Biochemist: Which surface does this 65-residue minibinder cover on its target, the NadR/Ttd14 AAA domain-containing protein from Elusimicrobiota?

The target sequence is: MKKTIALTGGPSGGKTTALSILKEAFGQKVELVKEAATLIYSGGYPRKDNSPRHTFHGQRIIYFVSKELEALAQETSNANVIVCDRGTLDGAVYWPYGVEDFLKEMNTTKENEFKRYDLVIHLSPPMDKSFYQETSVRTETLEKALEVDQKILDIWQGHPNRVVIERTADYFEKAKIIKNLVAQIVNSQE

The starting binder is: SEKEMYQRLLFDVLAKIFPLDDEFQEARRRGDTGKARRVENIMNVLERIANYYERFVDALQLQEQ

The predicted pose of the binder on its target:
């Protein structure tokens, strides 16, 4: 079976750029699986603030679409390594009824979802507002992003092979760490 | 879009830094401290530029949420 990596973390923090770097560096050796939420919302799933029912069905769709996209990559890609833009447990952060209810509703366990990923890489947004100087980012927007980031850290706690990338200002150093982690897995499949 | 522009700029500068880092590590392994220092100086400038672009990518991403 192909080795599968989840690249996760709160909103922002450079995951999109990291995925582009991995595709450039490894080409056909890596298959990228896009974030299911992007597909679902761009496809017209309705958004409504403060609606648990919109969130309930939305997060269900995202979870099952993520599983199907990962399975499709496993079955059809010529690559031996798959890198997923988020993991299946990321959606539990938004579940209106708590993580245990999410797991029950999806008929799964954390252990089952951990086993989907041979490596979990967590890339956080920068913690300090000074990193956003000369931008229009509001303090409450950053605070919400850091809260989501912490909840994702908590949900993936206990994964036997998780790397949490340091929250530094130096993006190249973070990108180098991510590239080297993926390179180790790619090289192990030769 | 403005985010896409900064994403492209960030990606392009990082693509220049990765080969320089290879040269830096090789110069260090060979004990060529003069070359290592010259390469490191260029890398430091490019890393500051990359960090500037990454800040705006991140900020624009947060605003879309």
């Amino acid at each position: 079976m192909k080795k599968t990596i989840a690249l996760t973390g709160g909103p922002s923090g450079g995951k999109t750029t990291a995925l582009s770097i991995l595709k450039e560096a490894f080409g056909q050796k890596v298959e990228l699986v896009k974030e299911a939420a992007t597909l679902i919302y761009s496809g017209g799933y309705p958004r409504k603030d403060n609606s648990p029912r919109h969130t309930f069905h939305g997060q269900r769709i995202i979870y099952f679409v993520s599983k199907e996209l990962e399975a499709l990559a496993q079955e059809t890609s010529n690559a031996n390594v798959i890198v997923c833009d988020r993991g299946t447990l990321d959606g539990a952060v938004y579940w209106p009824y708590g993580v245990e209810d999410f797991l029950k509703e999806m008929n799964t366990t954390k252990e089952n979802e951990f086993k989907r990923y041979d490596l979990v890489i967590h890339l956080s947004p920068p913690m300090d507002k000074s990193f956003y100087q000369e931008t229009s980012v509001r303090t409450e927007t950053l605070e919400k992003a850091l809260e989501v980031d912490q909840k994702i850290l908590d949900i993936w706690q206990g994964h036997p092979n998780r790397v949490v990338i340091e929250r530094t200002a130096d993006y190249f150093e973070k990108a180098k760490i991510i590239k080297n982690l993926v390179a180790q897995i790619v090289n192990s499949q030769e | 879009s403005e985010k896409e522009m900064y994403q492209r700029l960030l990606f392009d500068v990082l693509a220049k830094i990765f080969p320089l880092d290879d040269e830096f590590q090789e110069a260090r392994r060979r004990g060529d401290t003069g070359k290592a220092r010259r390469v490191e100086n260029i890398m430091n400038v490019l890393e500051r530029i990359a960090n500037y672009y990454e800040r705006f990518v991140d900020a624009l991403q947060l605003q879309e949420q």

Structural biologist: The binder's first helix lies against the target's helical stretches T17 to E24 and Y171 to K179. Its second helix runs from target F172 toward the loop around S12 and the segment F131 to V137. All structures and binding changes here are computed, not measured. Each round edits the working design, meaning the best so far.

Biochemist: Round 1 pairs F to L at position 11 with L to R at position 62. Worth it?

Structural biologist: Binder F11 rests on target S20, I21 and E24, and L62 on target P11, S12, Y132 and V137. No change in binding is expected, so the start stays. L11 keeps target S20 and I21, while R62 keeps V137 and hydrogen-bonds to S12. New polar contacts may offset lost packing.

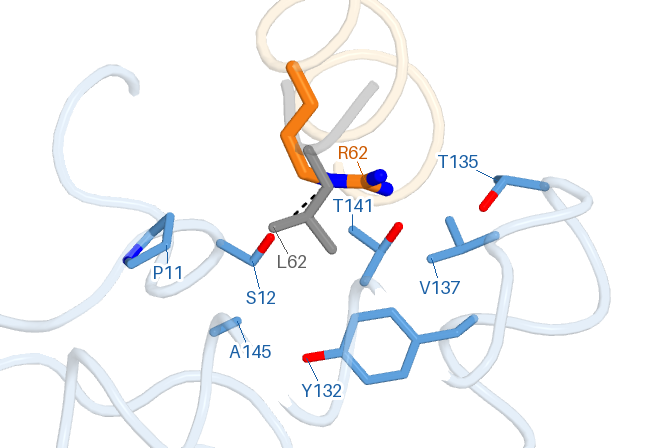
L to R at position 62 near target P11, S12 and V137, with the old side chain gray, the new one orange and target residues blue. In every panel, a dashed line is a polar contact in that particular model; only those that persist from model to model count as bonds in the text.

Biochemist: I only have budget for improvements. Does round 2, Q to T at position 7, qualify?

Structural biologist: Binder Q7 only grazes target T16. The edit doesn't qualify; predicted binding drops sharply. T7 makes no lasting contact, and binder F11 loses target I21. Threonine's branched side chain may unsettle the helix, but the contacts alone don't explain so large a fall.

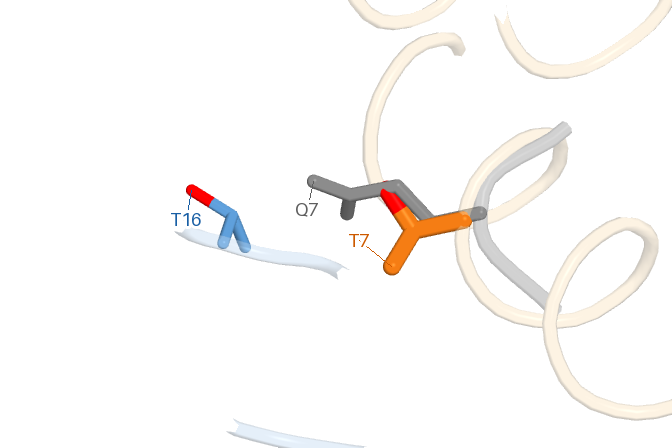
Q to T at position 7, beside target T16.

Biochemist: With E to K at position 47 in round 3, does the binder hold more tightly or more loosely?

Structural biologist: Binder E47 leans on target F172, close to the similarly charged D170 and E173. The prediction is tighter binding, and this becomes the working design. K47 keeps the packing and forms salt bridges with both acids, so the gain probably comes from turning repulsion into attraction.

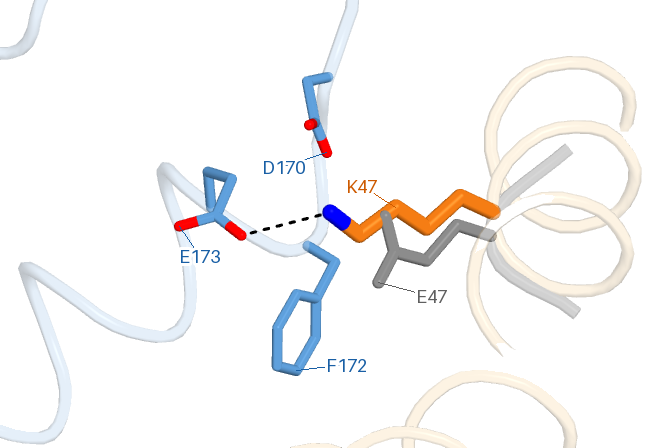
E to K at position 47, with target D170, F172 and E173.

Biochemist: Does round 4, R to Q at position 55, make a better or a worse binder?

Structural biologist: Binder R55 touches target F131 and T135, hydrogen-bonds to the F131 backbone and pairs with E134. Predicted binding stays comparable, so R55 remains. Q55 preserves only the interactions with target F131, suggesting that the salt bridge adds little.

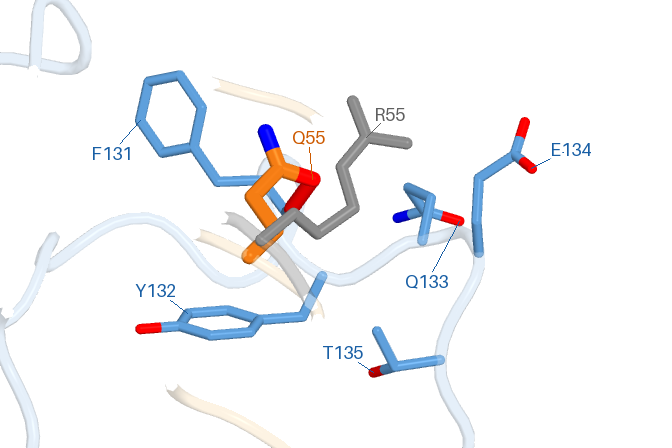
R to Q at position 55, with target F131, E134 and T135.

Biochemist: Round 5 is L to E at position 62. Is that worthwhile?

Structural biologist: Binder L62 now sits against target P11, S12 and Y132. The edit probably isn't worthwhile; binding is predicted to fall. E62 trades that packing for a hydrogen bond to target S12 and contact with T141. Since arginine is tolerated in round 1's pair, the trouble may be glutamate's negative charge or shorter nonpolar stem.

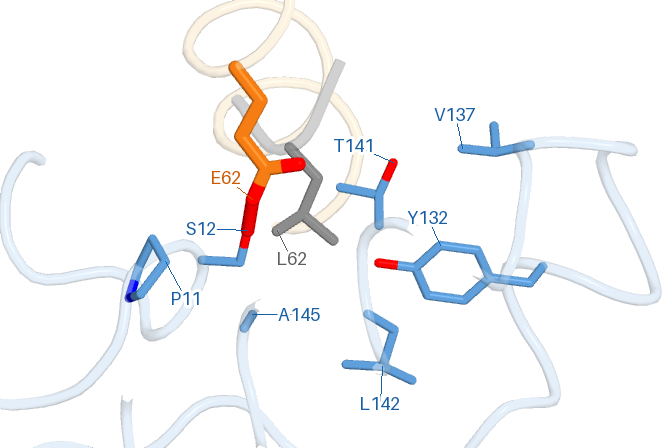
L to E at position 62, with target P11, S12, Y132 and T141.

Biochemist: Does Q to H at position 25, in round 6, earn a place in my budget?

Structural biologist: Binder Q25 just brushes target K176. The edit earns no place; computed binding is flat. H25 is equally peripheral, which probably explains why the swap matters so little.

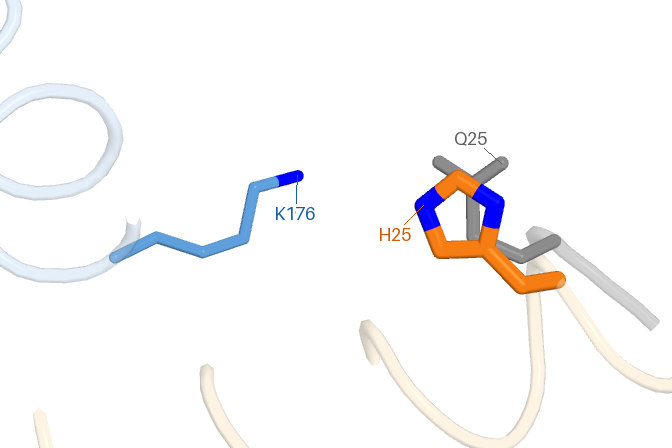
Q to H at position 25, beside target K176.

Biochemist: Round 7 combines I to V at position 17 with M to Q at position 43. Tighter or looser?

Structural biologist: Binder I17 presses on target F172, which M43 scarcely reaches. Looser, the prediction says. V17 still meets that ring and Q43 remains marginal, but binder K47 loses its salt bridge to target D170. A smaller residue and a more polar one may cover the ring less well, though neither can be blamed alone.

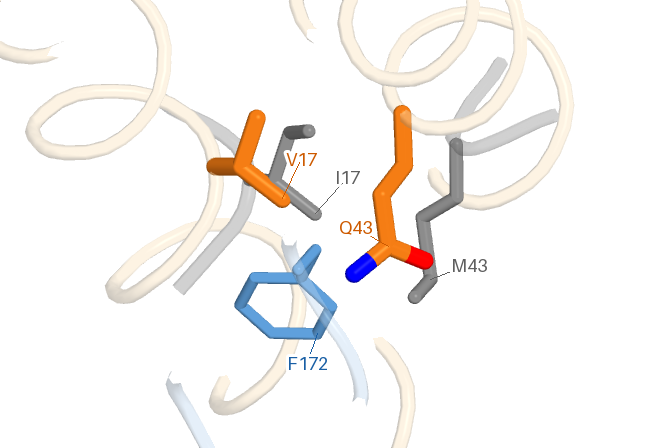
I to V at position 17 and M to Q at position 43, around target F172.

Biochemist: Is the binder better or worse after round 8, K to A at position 47 plus Q to R at position 61?

Structural biologist: Binder K47 bridges to target D170 and E173 and touches F172, while Q61 lies against target S12. It is predicted to be a far worse binder. A47 has no stable contact, and R61 hydrogen-bonds to target T16. Losing the salt bridges is a likely cause, although R61 may contribute.

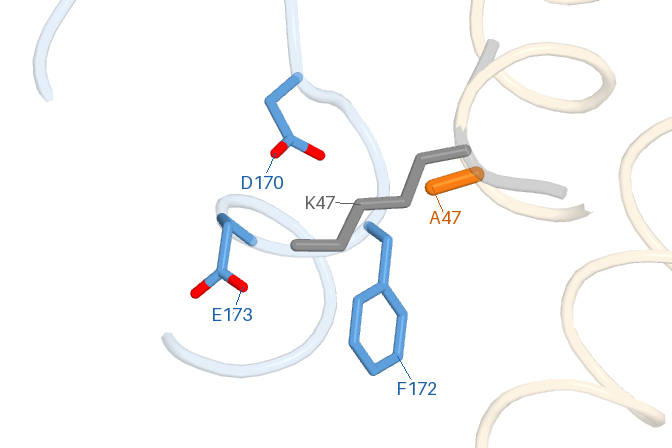
K to A at position 47, with target D170, F172 and E173.

Biochemist: What about F to L at position 18 for round 9? Worth making?

Structural biologist: Binder F18 nestles among target I21, F172, A175, K176 and K179. Probably not worth making; weaker binding is expected. L18 only skims target F172 and K179, so leucine seems too small to fill the space between these helices as the ring does.

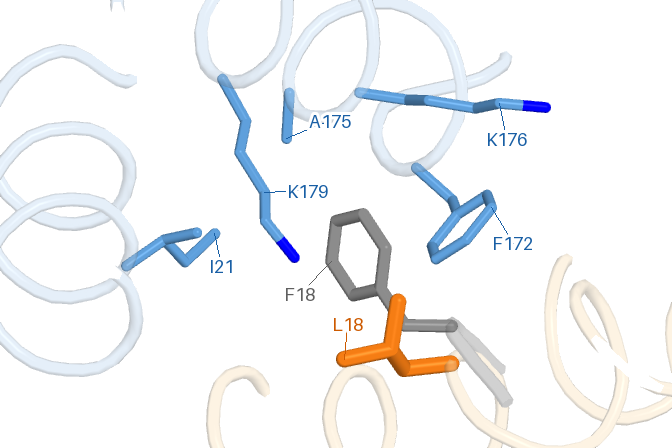
F to L at position 18, among target I21, F172, A175, K176 and K179.

Biochemist: Round 10 brings L to Y at position 14 and R to E at position 55. Does that qualify as an improvement?

Structural biologist: Binder L14 contacts target Y171 and F172, and R55 engages target F131, E134 and T135. It doesn't qualify; predicted binding falls steeply. The binder cannot be placed reliably, so its new contacts are unknown. Tyrosine might crowd the interface and glutamate might repel target E134, but both ideas are conjecture.

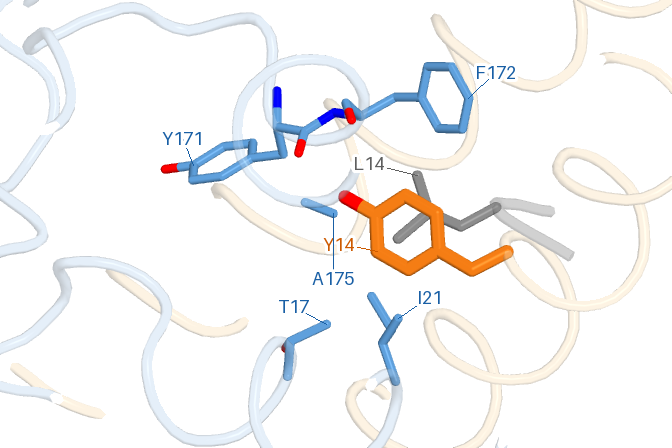
L to Y at position 14, with target I21, Y171 and F172.

Biochemist: In round 11, do E to T at position 54 and A to I at position 59 tighten or loosen binding?

Structural biologist: Binder E54 lies on target Y171, and A59 on target T135. The variant is modelled to bind about as well, so neither edit is kept. T54 retains its contact and I59 adds target Y132 and V137, but binder R55 and F56 lose touch with target T135. The extra bulk may simply redistribute packing.

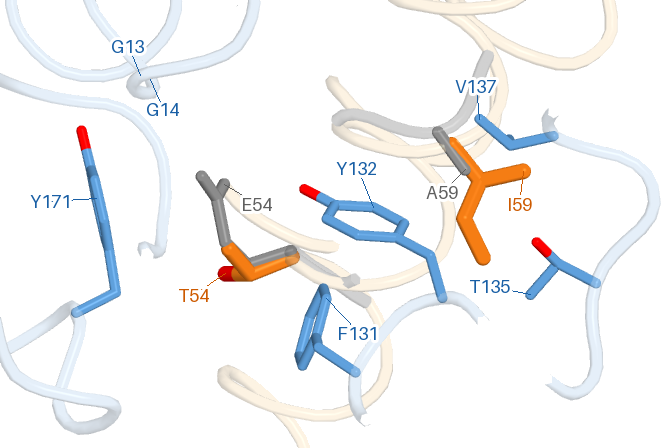
E to T at position 54 and A to I at position 59, with target Y132, T135, V137 and Y171.

Biochemist: How do you assess round 12, L to N at position 10: better or worse?

Structural biologist: Binder L10 rests against target T17. Much worse, by prediction. N10 hardly reaches that threonine, and contacts rearrange farther away, with binder D58 losing hydrogen bonds to target S12 and G13. Leucine's nonpolar bulk probably seats the helix in a way that short, polar asparagine cannot.

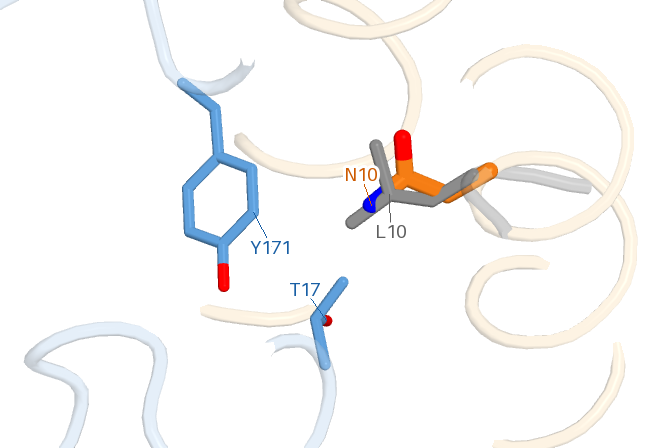
L to N at position 10, with target T17 and Y171.

Biochemist: Round 13 has L to T at position 14 and I to L at position 17. Worth it?

Structural biologist: Binder L14 touches target Y171 and F172, and I17 also meets F172. Probably, yes; a gain in binding is predicted, and both edits join K47 in the working design. T14 lies against target I21, while L17 stays on target F172. The pair may fit this nonpolar patch more comfortably, but the credit can't be divided.

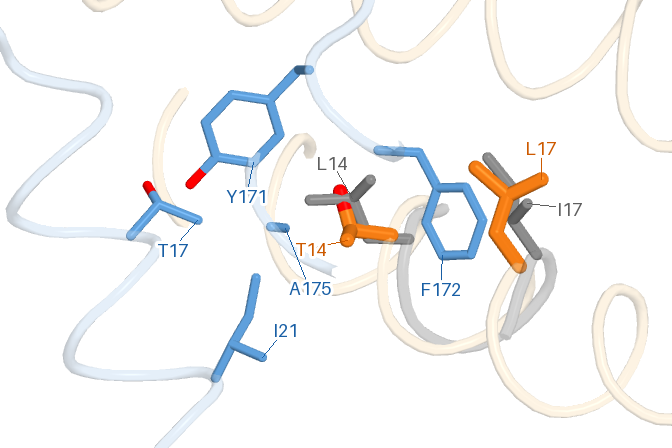
L to T at position 14 and I to L at position 17, with target I21, Y171 and F172.

Biochemist: Round 14 repeats F to L at position 18 on this new background. Does it make my budget?

Structural biologist: Binder F18 still sits among target I21, F172, A175, K176 and K179. The edit doesn't make it; computed binding goes down. The binder shifts, L18 meets target I21, E24, A25 and F172, and binder L10 loses target T17 and Y171. Even with new partners, leucine apparently cannot replace the ring.

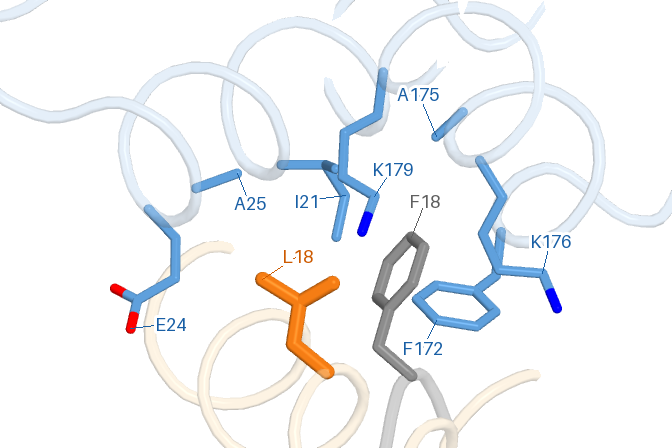
F to L at position 18, with target I21, E24, A25 and F172.

Biochemist: Is round 15, D to L at position 58, tighter or looser than the working design?

Structural biologist: Binder D58 hydrogen-bonds to target S12 and the backbone of G13 and G14, and touches P126. Tighter is the prediction, so L58 is carried forward. It fits against target P11, S12 and P126, while binder N51 gains a hydrogen bond to target D170. Proline rings offer nonpolar surface, and aspartate's hydrogen bonds may not repay the cost of stripping water from its charge.

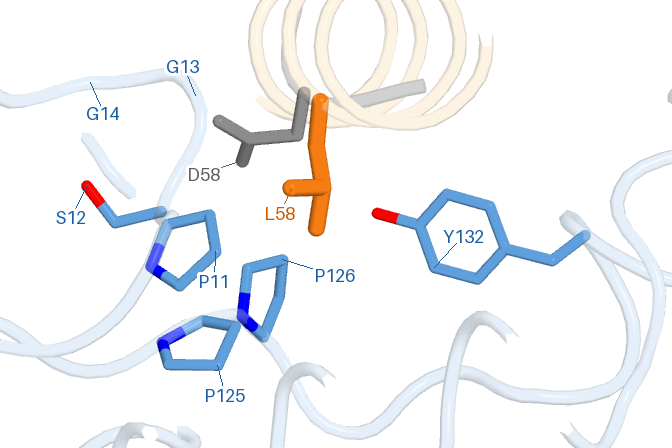
D to L at position 58, with target P11, S12, G13, G14 and P126.

Biochemist: Does N to H at position 51, in round 16, leave a better or a worse binder?

Structural biologist: Binder N51 hydrogen-bonds to target D170 and the Y171 backbone. Predicted binding is neither better nor worse, and N51 stays. H51 bonds to the backbone of target A169 instead, so one polar attachment seems to substitute for another.

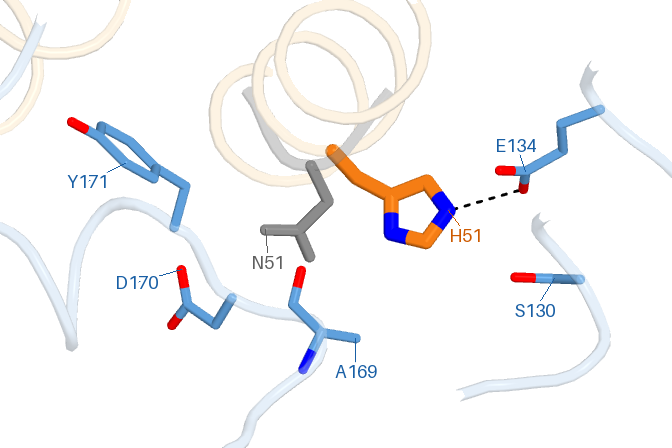
N to H at position 51, with target A169, D170 and Y171.

Biochemist: Round 17 is L to I at position 58. Is it worth the swap?

Structural biologist: Binder L58 covers target P11, S12 and P126. Probably not worth it; binding is expected to weaken. I58 keeps target S12 and P126 but exchanges P11 for Y132. The two side chains are the same size, so shape or leucine's greater preference for helices probably matters.

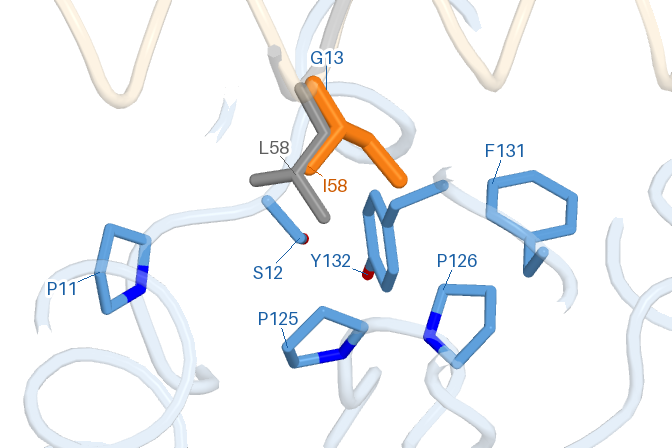
L to I at position 58, with target P11, S12, P126 and Y132.

Biochemist: Which design is best overall?

Structural biologist: The one from round 15, predicted to bind far better than the start. It carries L to T at position 14, I to L at position 17, E to K at position 47 and D to L at position 58, and its interface is modelled with confidence.

Its sequence is: SEKEMYQRLLFDVTAKLFPLDDEFQEARRRGDTGKARRVENIMNVLKRIANYYERFVLALQLQEQ

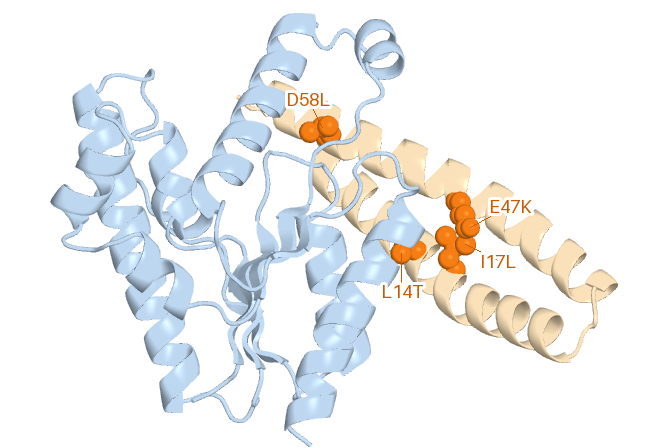
The whole final complex, with the target pale blue, the binder pale orange and side chains that differ from the start as orange spheres.

Biochemist: So what does this target want from a binder?

Structural biologist: On the binder's first helix, the predictions favor largely nonpolar cover: L10 against target T17, aromatic F18 between target I21 and the helix bearing F172, and T14 with L17 as a pair. They also favor keeping Q7, for less clear reasons. On the second helix, they favor a positive charge at position 47, facing target D170 and E173, and leucine at 58 against target P11 and P126. Binder positions 25, 51 and 55 each accept another polar residue without gain.

The predictions argue against acids at binder positions 47, 58 and 62, threonine at 7, asparagine at 10 and shrinking the ring at 18 to leucine. Nonpolar character alone seems insufficient, since at position 58 even isoleucine is predicted to bind less well than leucine.